# Mutations in a minibinder against aminoglycoside N(6')-acetyltransferase type 1

The target is bacterial aminoglycoside N(6')-acetyltransferase type 1.

Target sequence: MVKLIRKATLEDVPQLVSLAIQMWKSHTVEDLTKIFCEHIRKGKNIIFLAISEEHIVGFAQCGLRFDYVEGTDSSPVGYLEGIFVLEEYKKRGYAKELLGECQNWAKDQGCLEFASDCELDNEDSLKFHLKMGFAEANRIICFTKSLTDLEE

Starting binder sequence: SRKVTVVKHVDPKGRTYYYLIIDDKDEVYARVDEGGGILVAIGSPEHLDTKATEYPMGEANTEYELIKQILDAAIQYVDELKNQ

In silico complex, binder last:
Amino acid sequence: MVKLIRKATLEDVPQLVSLAIQMWKSHTVEDLTKIFCEHIRKGKNIIFLAISEEHIVGFAQCGLRFDYVEGTDSSPVGYLEGIFVLEEYKKRGYAKELLGECQNWAKDQGCLEFASDCELDNEDSLKFHLKMGFAEANRIICFTKSLTDLEE
Amino acid sequence: SRKVTVVKHVDPKGRTYYYLIIDDKDEVYARVDEGGGILVAIGSPEHLDTKATEYPMGEANTEYELIKQILDAAIQYVDELKNQ
Repeated sequence: MVKLIRKATLEDVPQLVSLAIQMWKSHTVEDLTKIFCEHIRKGKNIIFLAISEEHIVGFAQCGLRFDYVEGTDSSPVGYLEGIFVLEEYKKRGYAKELLGECQNWAKDQGCLEFASDCELDNEDSLKFHLKMGFAEANRIICFTKSLTDLEE
Repeated sequence: SRKVTVVKHVDPKGRTYYYLIIDDKDEVYARVDEGGGILVAIGSPEHLDTKATEYPMGEANTEYELIKQILDAAIQYVDELKNQ
């Protein structure tokens, strides 16, 4: 069995979107297409693909965060924005290899730290991060307040 | 039936090369030579310019076909090193 890890190109975007919509269900195909094309063209985020034979079976998106990242002491921090592997391809090392390339890229960008986050109720993501060597830094409650309602 | 991970990279000169991990332990680098062979080396990708072994390359009409040939060359290289 041959696992191929490589950087995404514009030609990959349709298949990439078909995977990403399964993870980011609140987005539309049109939104994700625009986002991935911008990342690939501009290079601020990098996207790695996991390929089994000739089929994309997973991806990871990472980038640099210059603003505060919980639990870190340096800037910029390499940041895992998303990672997804098709269910039938899980537990075959694809996610580990994708993460490794993200970390290598972040190191090449000069980062000293790599970080991520997940929702509190996402137990699978929590277990994955701990298994991959992340340390849990904090748990936070996020608050927002709309300013458009203040007009009244 | 070997377990192989292949990572595709680009060197500072813009040339595509491949990093291969064979059976979770043997790490090699490979590149298609301008003259049409497959170069394989260990240690670093820069060794592809200085101390690579060259293997013949057939036709490859897709990246998958190319990677299959690169994989075969890399496995042969590792096996030959173990017999020295």

All structures and binding changes described here are computed predictions, with no measurement to confirm them.

Trial 1. Statement: mutating binder Thr5 to Tyr would impair recognition of the target. True? Prediction: true, recognition would be impaired. Thr5, in the binder's first strand, rests against target Lys3 and Glu97. With Tyr, the binder has no reliably modelled placement, so its new contacts are unknown. The aromatic ring may be too bulky for this spot.

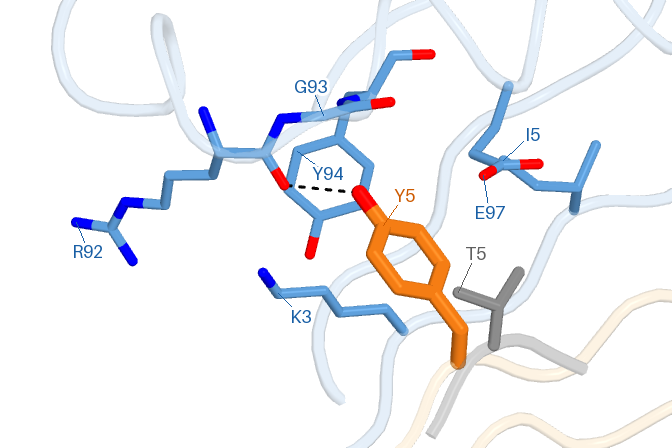
Binder Thr5 to Tyr near target Lys3 and Glu97, with the old side chain gray, the new one orange and target residues blue. Only one of the repeated predictions is pictured each time, with dashes for its possible hydrogen bonds; the text goes by what most predictions agree on, which may be fewer bonds.

Trial 2. Is the binder's Glu63 to Arg variant worth pursuing for binding? Prediction: no, it binds far worse. Glu63, in the second helix, forms a salt bridge with target Arg6. The variant's position on the target is uncertain, but the mutation likely replaces that attraction with repulsion between two positive charges.

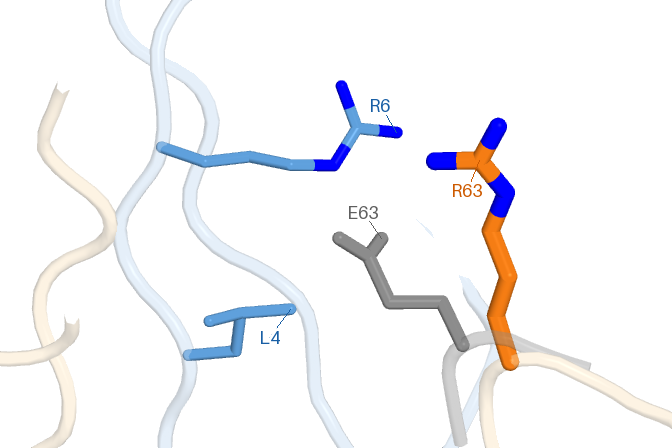
Binder Glu63 to Arg, overlaid on the earlier design's pose, near target Leu4 and Arg6.

Trial 3. Would Lys3 to Arg with Ile67 to Leu make the binder bind any differently from the current lead, still the starting design? Prediction: no, essentially no differently. Binder position 3 only grazes target Met1 with either side chain, and Leu67 lies against target Leu4 as Ile67 does. Both mutations conserve the chemistry, which probably explains the tolerance.

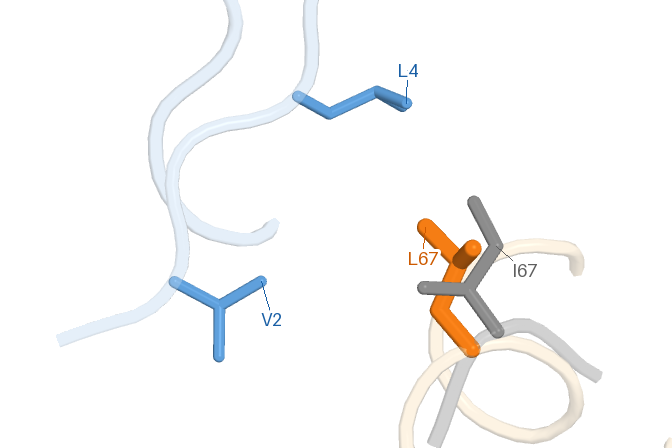
Binder Ile67 to Leu near target Val2 and Leu4.

Trial 4. Is the binder with Arg2 to His and Leu71 to Glu a weaker or stronger partner for the target? Prediction: apparently neither. Backbone hydrogen bonds disappear between binder position 2 and target Met1, and between binder Val4 and target Lys3. Position 71 stays at the fringe of the interface, while binder Tyr64, Ile67 and Lys68 gain contact with target Val2. The gains may offset the losses.

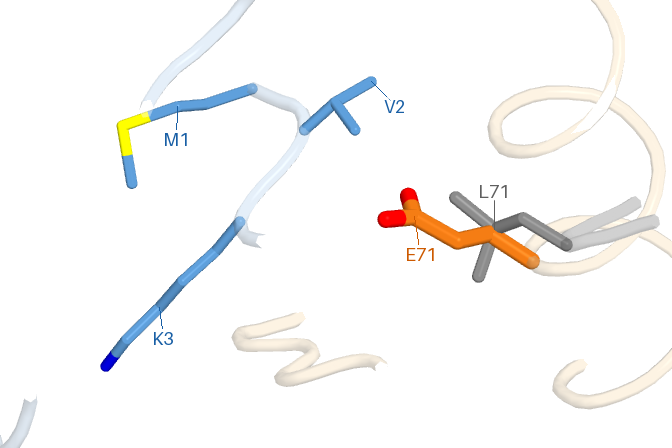
Binder Leu71 to Glu near target Met1, Val2 and Lys3.

Trial 5. Statement: mutating binder Thr5 to Val, Val7 to Ile and Tyr64 to Leu would impair recognition. True? Prediction: true, recognition would suffer. In the current lead, Thr5 meets target Lys3 and Glu97, Val7 meets target Ile5 and Glu101, and Tyr64 lies against target Glu53 and Glu54, hydrogen bonding to Glu53. The variant cannot be placed with confidence. Losing the Tyr hydroxyl is a plausible cause, but no mutation is isolated.

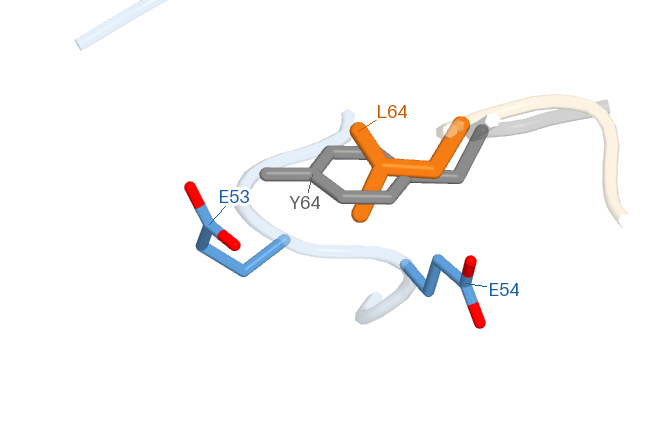
Binder Tyr64 to Leu near target Glu53 and Glu54.

Trial 6. Is the binder's Lys8 to Gln variant worth pursuing for binding? Prediction: yes, it binds better. Both residues make a backbone hydrogen bond with target Ile5 and lean on target Arg6. Neutral Gln probably suits that positive neighbour better than Lys does. Binder Glu63 also gains packing against target Leu4 and Arg6, as does binder Leu71 against target Val2. This variant becomes the current lead.

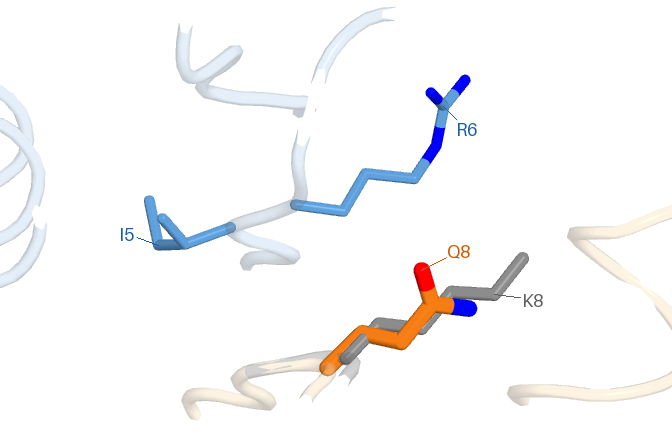
Binder Lys8 to Gln near target Ile5 and Arg6.

Trial 7. Would Val6 to Leu, His9 to Asn and Ile67 to Met make the binder bind any differently from the current lead? Prediction: yes, more weakly. Leu6 keeps the backbone hydrogen bonds to target Lys3 and Ile5 but loses Val6's packing against target Leu4. Asn9 loses His9's hydrogen bond to target Glu101, while Met67 preserves contact with target Leu4. Either loss could account for the decline.

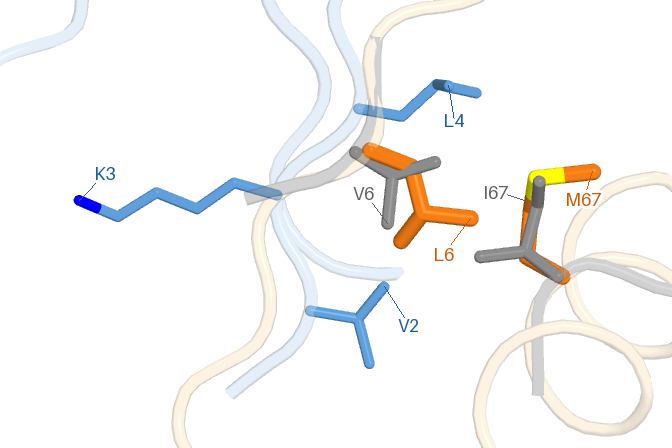
Binder Val6 to Leu and Ile67 to Met near target Val2, Lys3 and Leu4.

Trial 8. Is the binder with Lys3 to Ile, Ile21 to Leu and Ile67 to Met a weaker or stronger partner? Prediction: apparently neither. Ile3 removes a positive charge near target Lys3 and only brushes target Met1. Position 21, in the second strand, has no lasting target contact either way, and Met67 again meets target Leu4. This suggests that the decline in trial 7 comes from binder position 6 or 9.

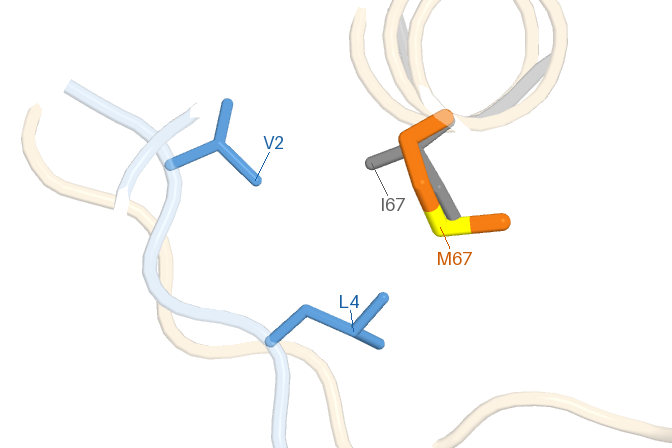
Binder Ile67 to Met near target Val2 and Leu4.

Trial 9. Statement: mutating binder Glu63 to Gly and Leu71 to Met would impair recognition. True? Prediction: true, and severely. Gly63 gives up the salt bridge to target Arg6 and the packing against target Leu4 and Arg6, and it may also loosen the helix. Binder His9 loses its hydrogen bond to target Glu101. Since Met71 retains contact with target Val2, position 63 is the likelier cause, in line with trial 2.

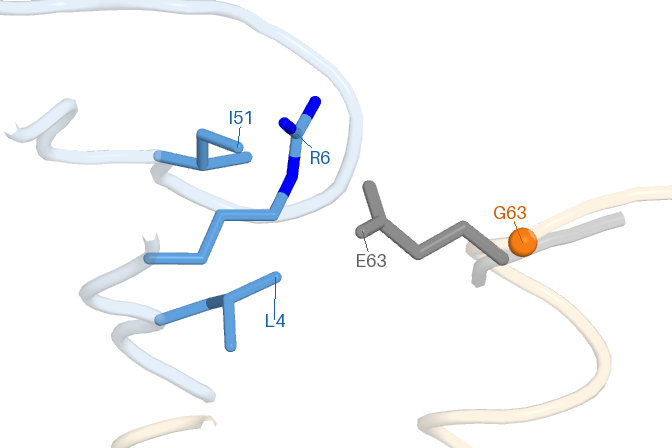
Binder Glu63 to Gly near target Leu4, Arg6 and Ile51.

Trial 10. Is the binder's Val4 to Glu variant worth pursuing? Prediction: not for binding, which is about unchanged. Val4 makes backbone hydrogen bonds with target Met1 and Lys3, and Glu4 keeps only the pairing with Lys3. This position seems to work through its backbone, which would explain why such a different side chain is accepted.

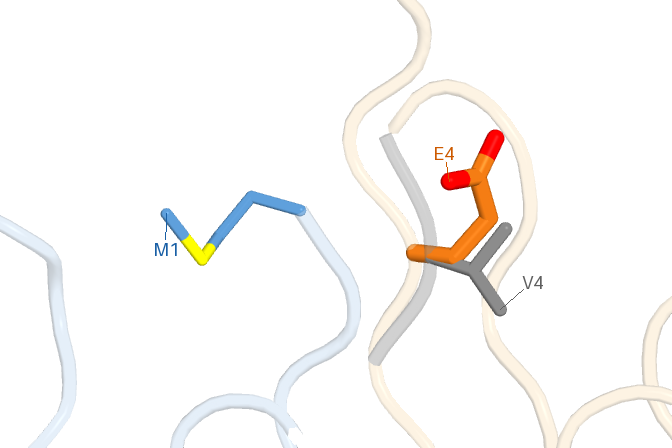
Binder Val4 to Glu near target Met1.

Trial 11. Would His9 to Tyr make the binder bind any differently from the current lead? Prediction: no, essentially no differently. Tyr9 hydrogen bonds to target Glu101, as His9 does, and adds packing against it. One hydrogen bond donor appears to stand in for another, with no clear benefit from the extra contact.

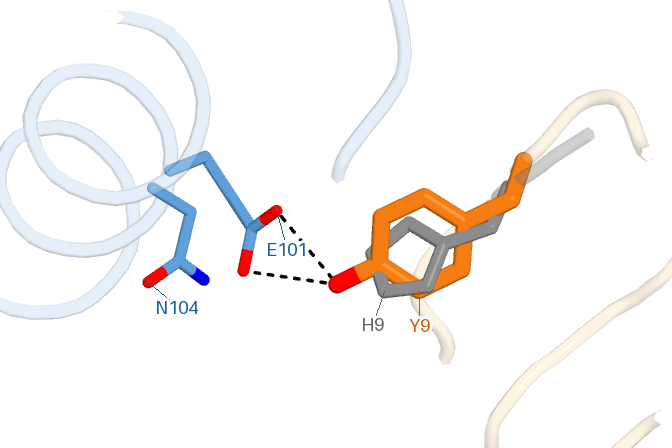
Binder His9 to Tyr near target Glu101 and Asn104.

Trial 12. Is the binder with Val7 to Ile, His9 to Arg and Asp33 to Thr a weaker or stronger partner? Prediction: stronger, it appears. Arg9 turns the hydrogen bond with target Glu101 into a salt bridge. Ile7 keeps Val7's contacts with target Ile5 and Glu101, and position 33, in the third strand, has no persistent target contact before or after. The charge pair is the likeliest contributor, though it is not tested alone. All three mutations join the current lead.

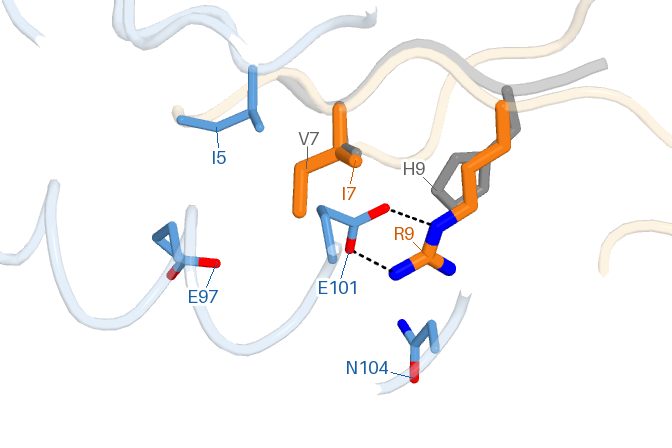
Binder Val7 to Ile and His9 to Arg near target Ile5 and Glu101.

Trial 13. Statement: mutating binder Arg2 to Pro and Lys3 to Asp would impair recognition. True? Prediction: not true; recognition would improve. Pro2, in the opening loop, keeps the backbone hydrogen bond to target Met1. Asp3 only grazes that residue but reverses a positive charge near target Lys3. Binder Leu71 loses its packing against target Val2. A better charge match may help, although simply removing the charge brings no gain in trial 8, and Pro2 could contribute. Both mutations are carried forward.

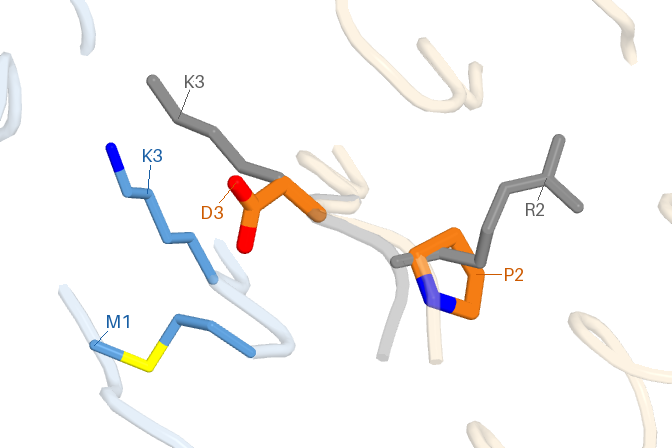
Binder Arg2 to Pro and Lys3 to Asp near target Met1 and Lys3.

Trial 14. Is the binder with Val6 to Ile, Glu63 to Asp and Leu71 to Ala worth pursuing? Prediction: no, it binds worse. Ile6 keeps Val6's contacts and adds target Val2, which position 71 hardly reaches as either Leu or Ala. Asp63 keeps the negative charge but loses both the salt bridge to target Arg6 and the packing against target Leu4 and Arg6. Its shorter reach is the probable cause.

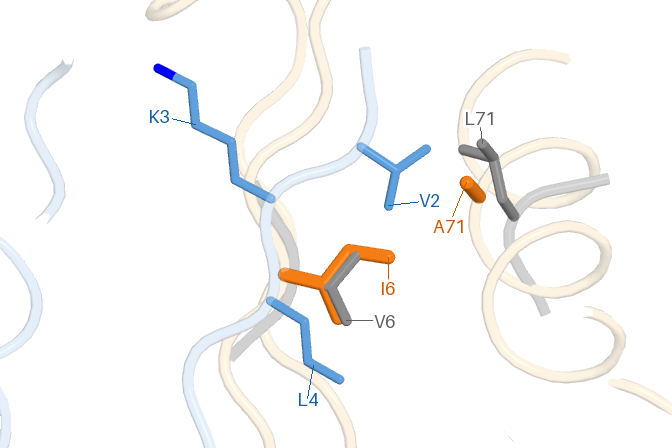
Binder Val6 to Ile and Leu71 to Ala near target Val2, Lys3 and Leu4.

Trial 15. Would Ile67 to Glu make the binder bind any differently from the current lead? Prediction: yes, far more weakly. Ile67 sits against target Leu4, whereas Glu67 only skims target Val2 and Leu4. Binder Tyr64 loses its hydrogen bond to target Glu53, although binder Asp3 gains one to the backbone of target Met1. A charge probably fits poorly in this hydrophobic patch, where Leu and Met both keep the contact.

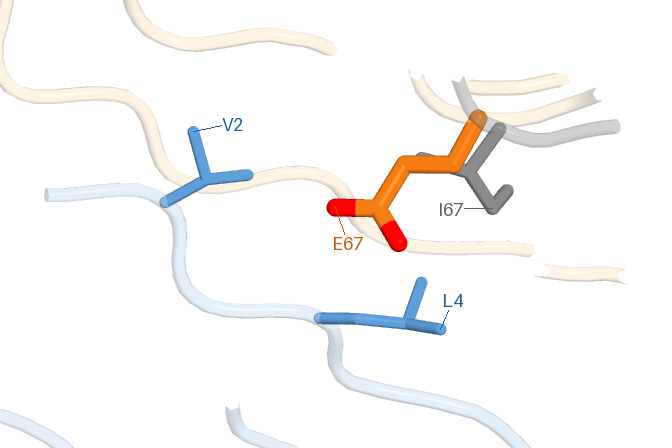
Binder Ile67 to Glu near target Val2 and Leu4.

Trial 16. Is the binder's Leu71 to Val variant a weaker or stronger partner? Prediction: stronger, it appears. Leu71, in the second helix, scarcely reaches target Val2 in the current lead, while Val71 settles against it. The compact branched side chain may allow a closer fit at this edge. Val71 joins the current lead.

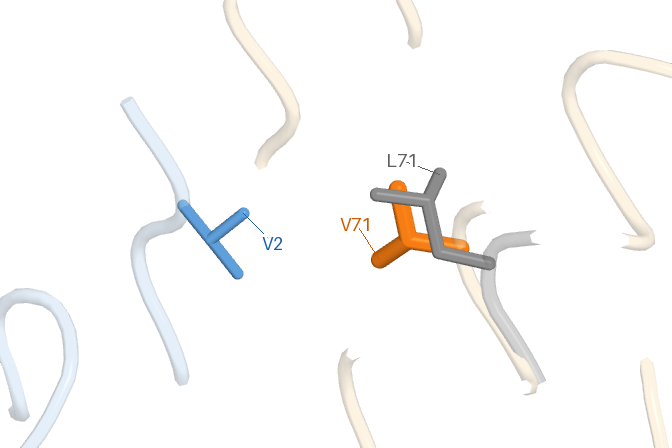
Binder Leu71 to Val near target Val2.

Trial 17. Statement: mutating binder Arg9 to Lys and Tyr64 to Met would impair recognition. True? Prediction: true, recognition would be impaired. Lys9 preserves the salt bridge to target Glu101. Met64 still touches target Glu53 but loses the hydrogen bond to it and the contact with target Glu54. Binder Lys68 gains a salt bridge to target Glu53, and binder Asp3 a hydrogen bond to target Met1, apparently without compensating. Losing Tyr64 is the likelier cause, as in trial 5, though neither trial isolates it.

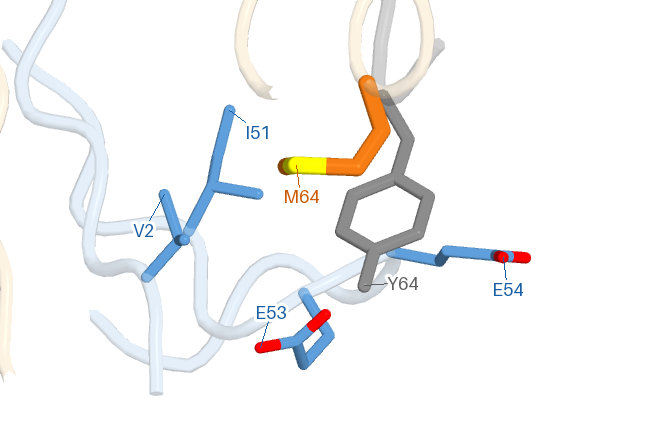
Binder Tyr64 to Met near target Glu53 and Glu54.

Trial 18. Is the binder with Tyr19 to Lys and Lys68 to Leu worth pursuing? Prediction: not for binding, which stays about the same. Neither original residue holds a contact with the target in the current lead. Lys19 adds none and Leu68 only brushes target Val2, so both mutations seem too peripheral to matter.

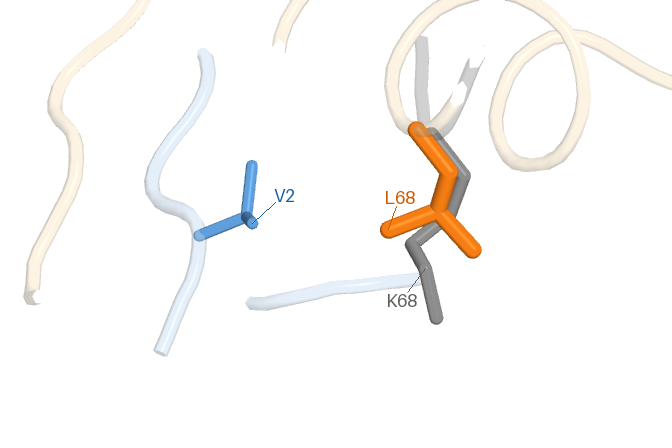
Binder Lys68 to Leu near target Val2.

The best design overall comes from trial 16 and is predicted to bind far better than the start, with a confidently modelled interface. It carries Arg2 to Pro, Lys3 to Asp, Val7 to Ile, Lys8 to Gln, His9 to Arg, Asp33 to Thr and Leu71 to Val.

Final binder sequence: SPDVTVIQRVDPKGRTYYYLIIDDKDEVYARVTEGGGILVAIGSPEHLDTKATEYPMGEANTEYELIKQIVDAAIQYVDELKNQ

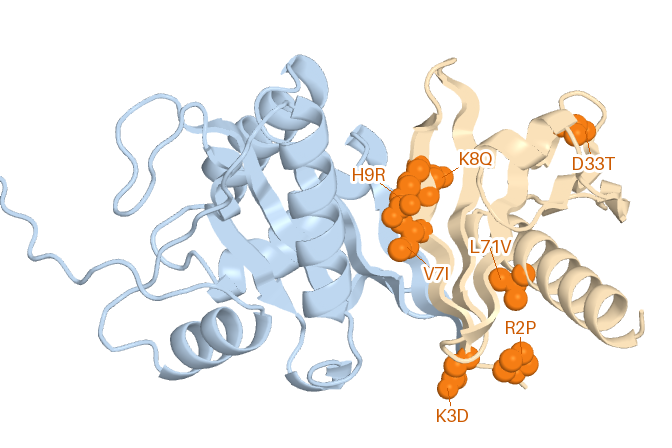
The final complex, with the target pale blue, the binder pale orange and side chains that differ from the start as orange spheres.

The predictions favor a binder whose first strand pairs with the target's opening strand, through backbone hydrogen bonds from binder positions 4, 6 and 8 to target Met1, Lys3 and Ile5. Along it, they favor small Thr5 against target Glu97, and branched Val6 and Ile7 against target Leu4 and Ile5. Charge appears to matter too: neutral Gln8 is preferred to Lys beside target Arg6. Positive Arg9 opposite target Glu101, and Pro2 with acidic Asp3 near the target's amino terminus, are also favored, though only tested in combinations.

On the binder's second helix, the predictions favor Glu63, an acid long enough to reach target Arg6, and Tyr64, whose ring and hydroxyl suit the target loop at Glu53 and Glu54. They also favor a hydrophobic residue at position 67 against target Leu4, and compact Val71 against target Val2. The clearest binder changes to avoid are Arg at 63, Glu at 67 and Tyr at 5. Combined mutations also argue against shortening Glu63, replacing Tyr64 with Leu or Met, and pairing Leu6 with Asn9.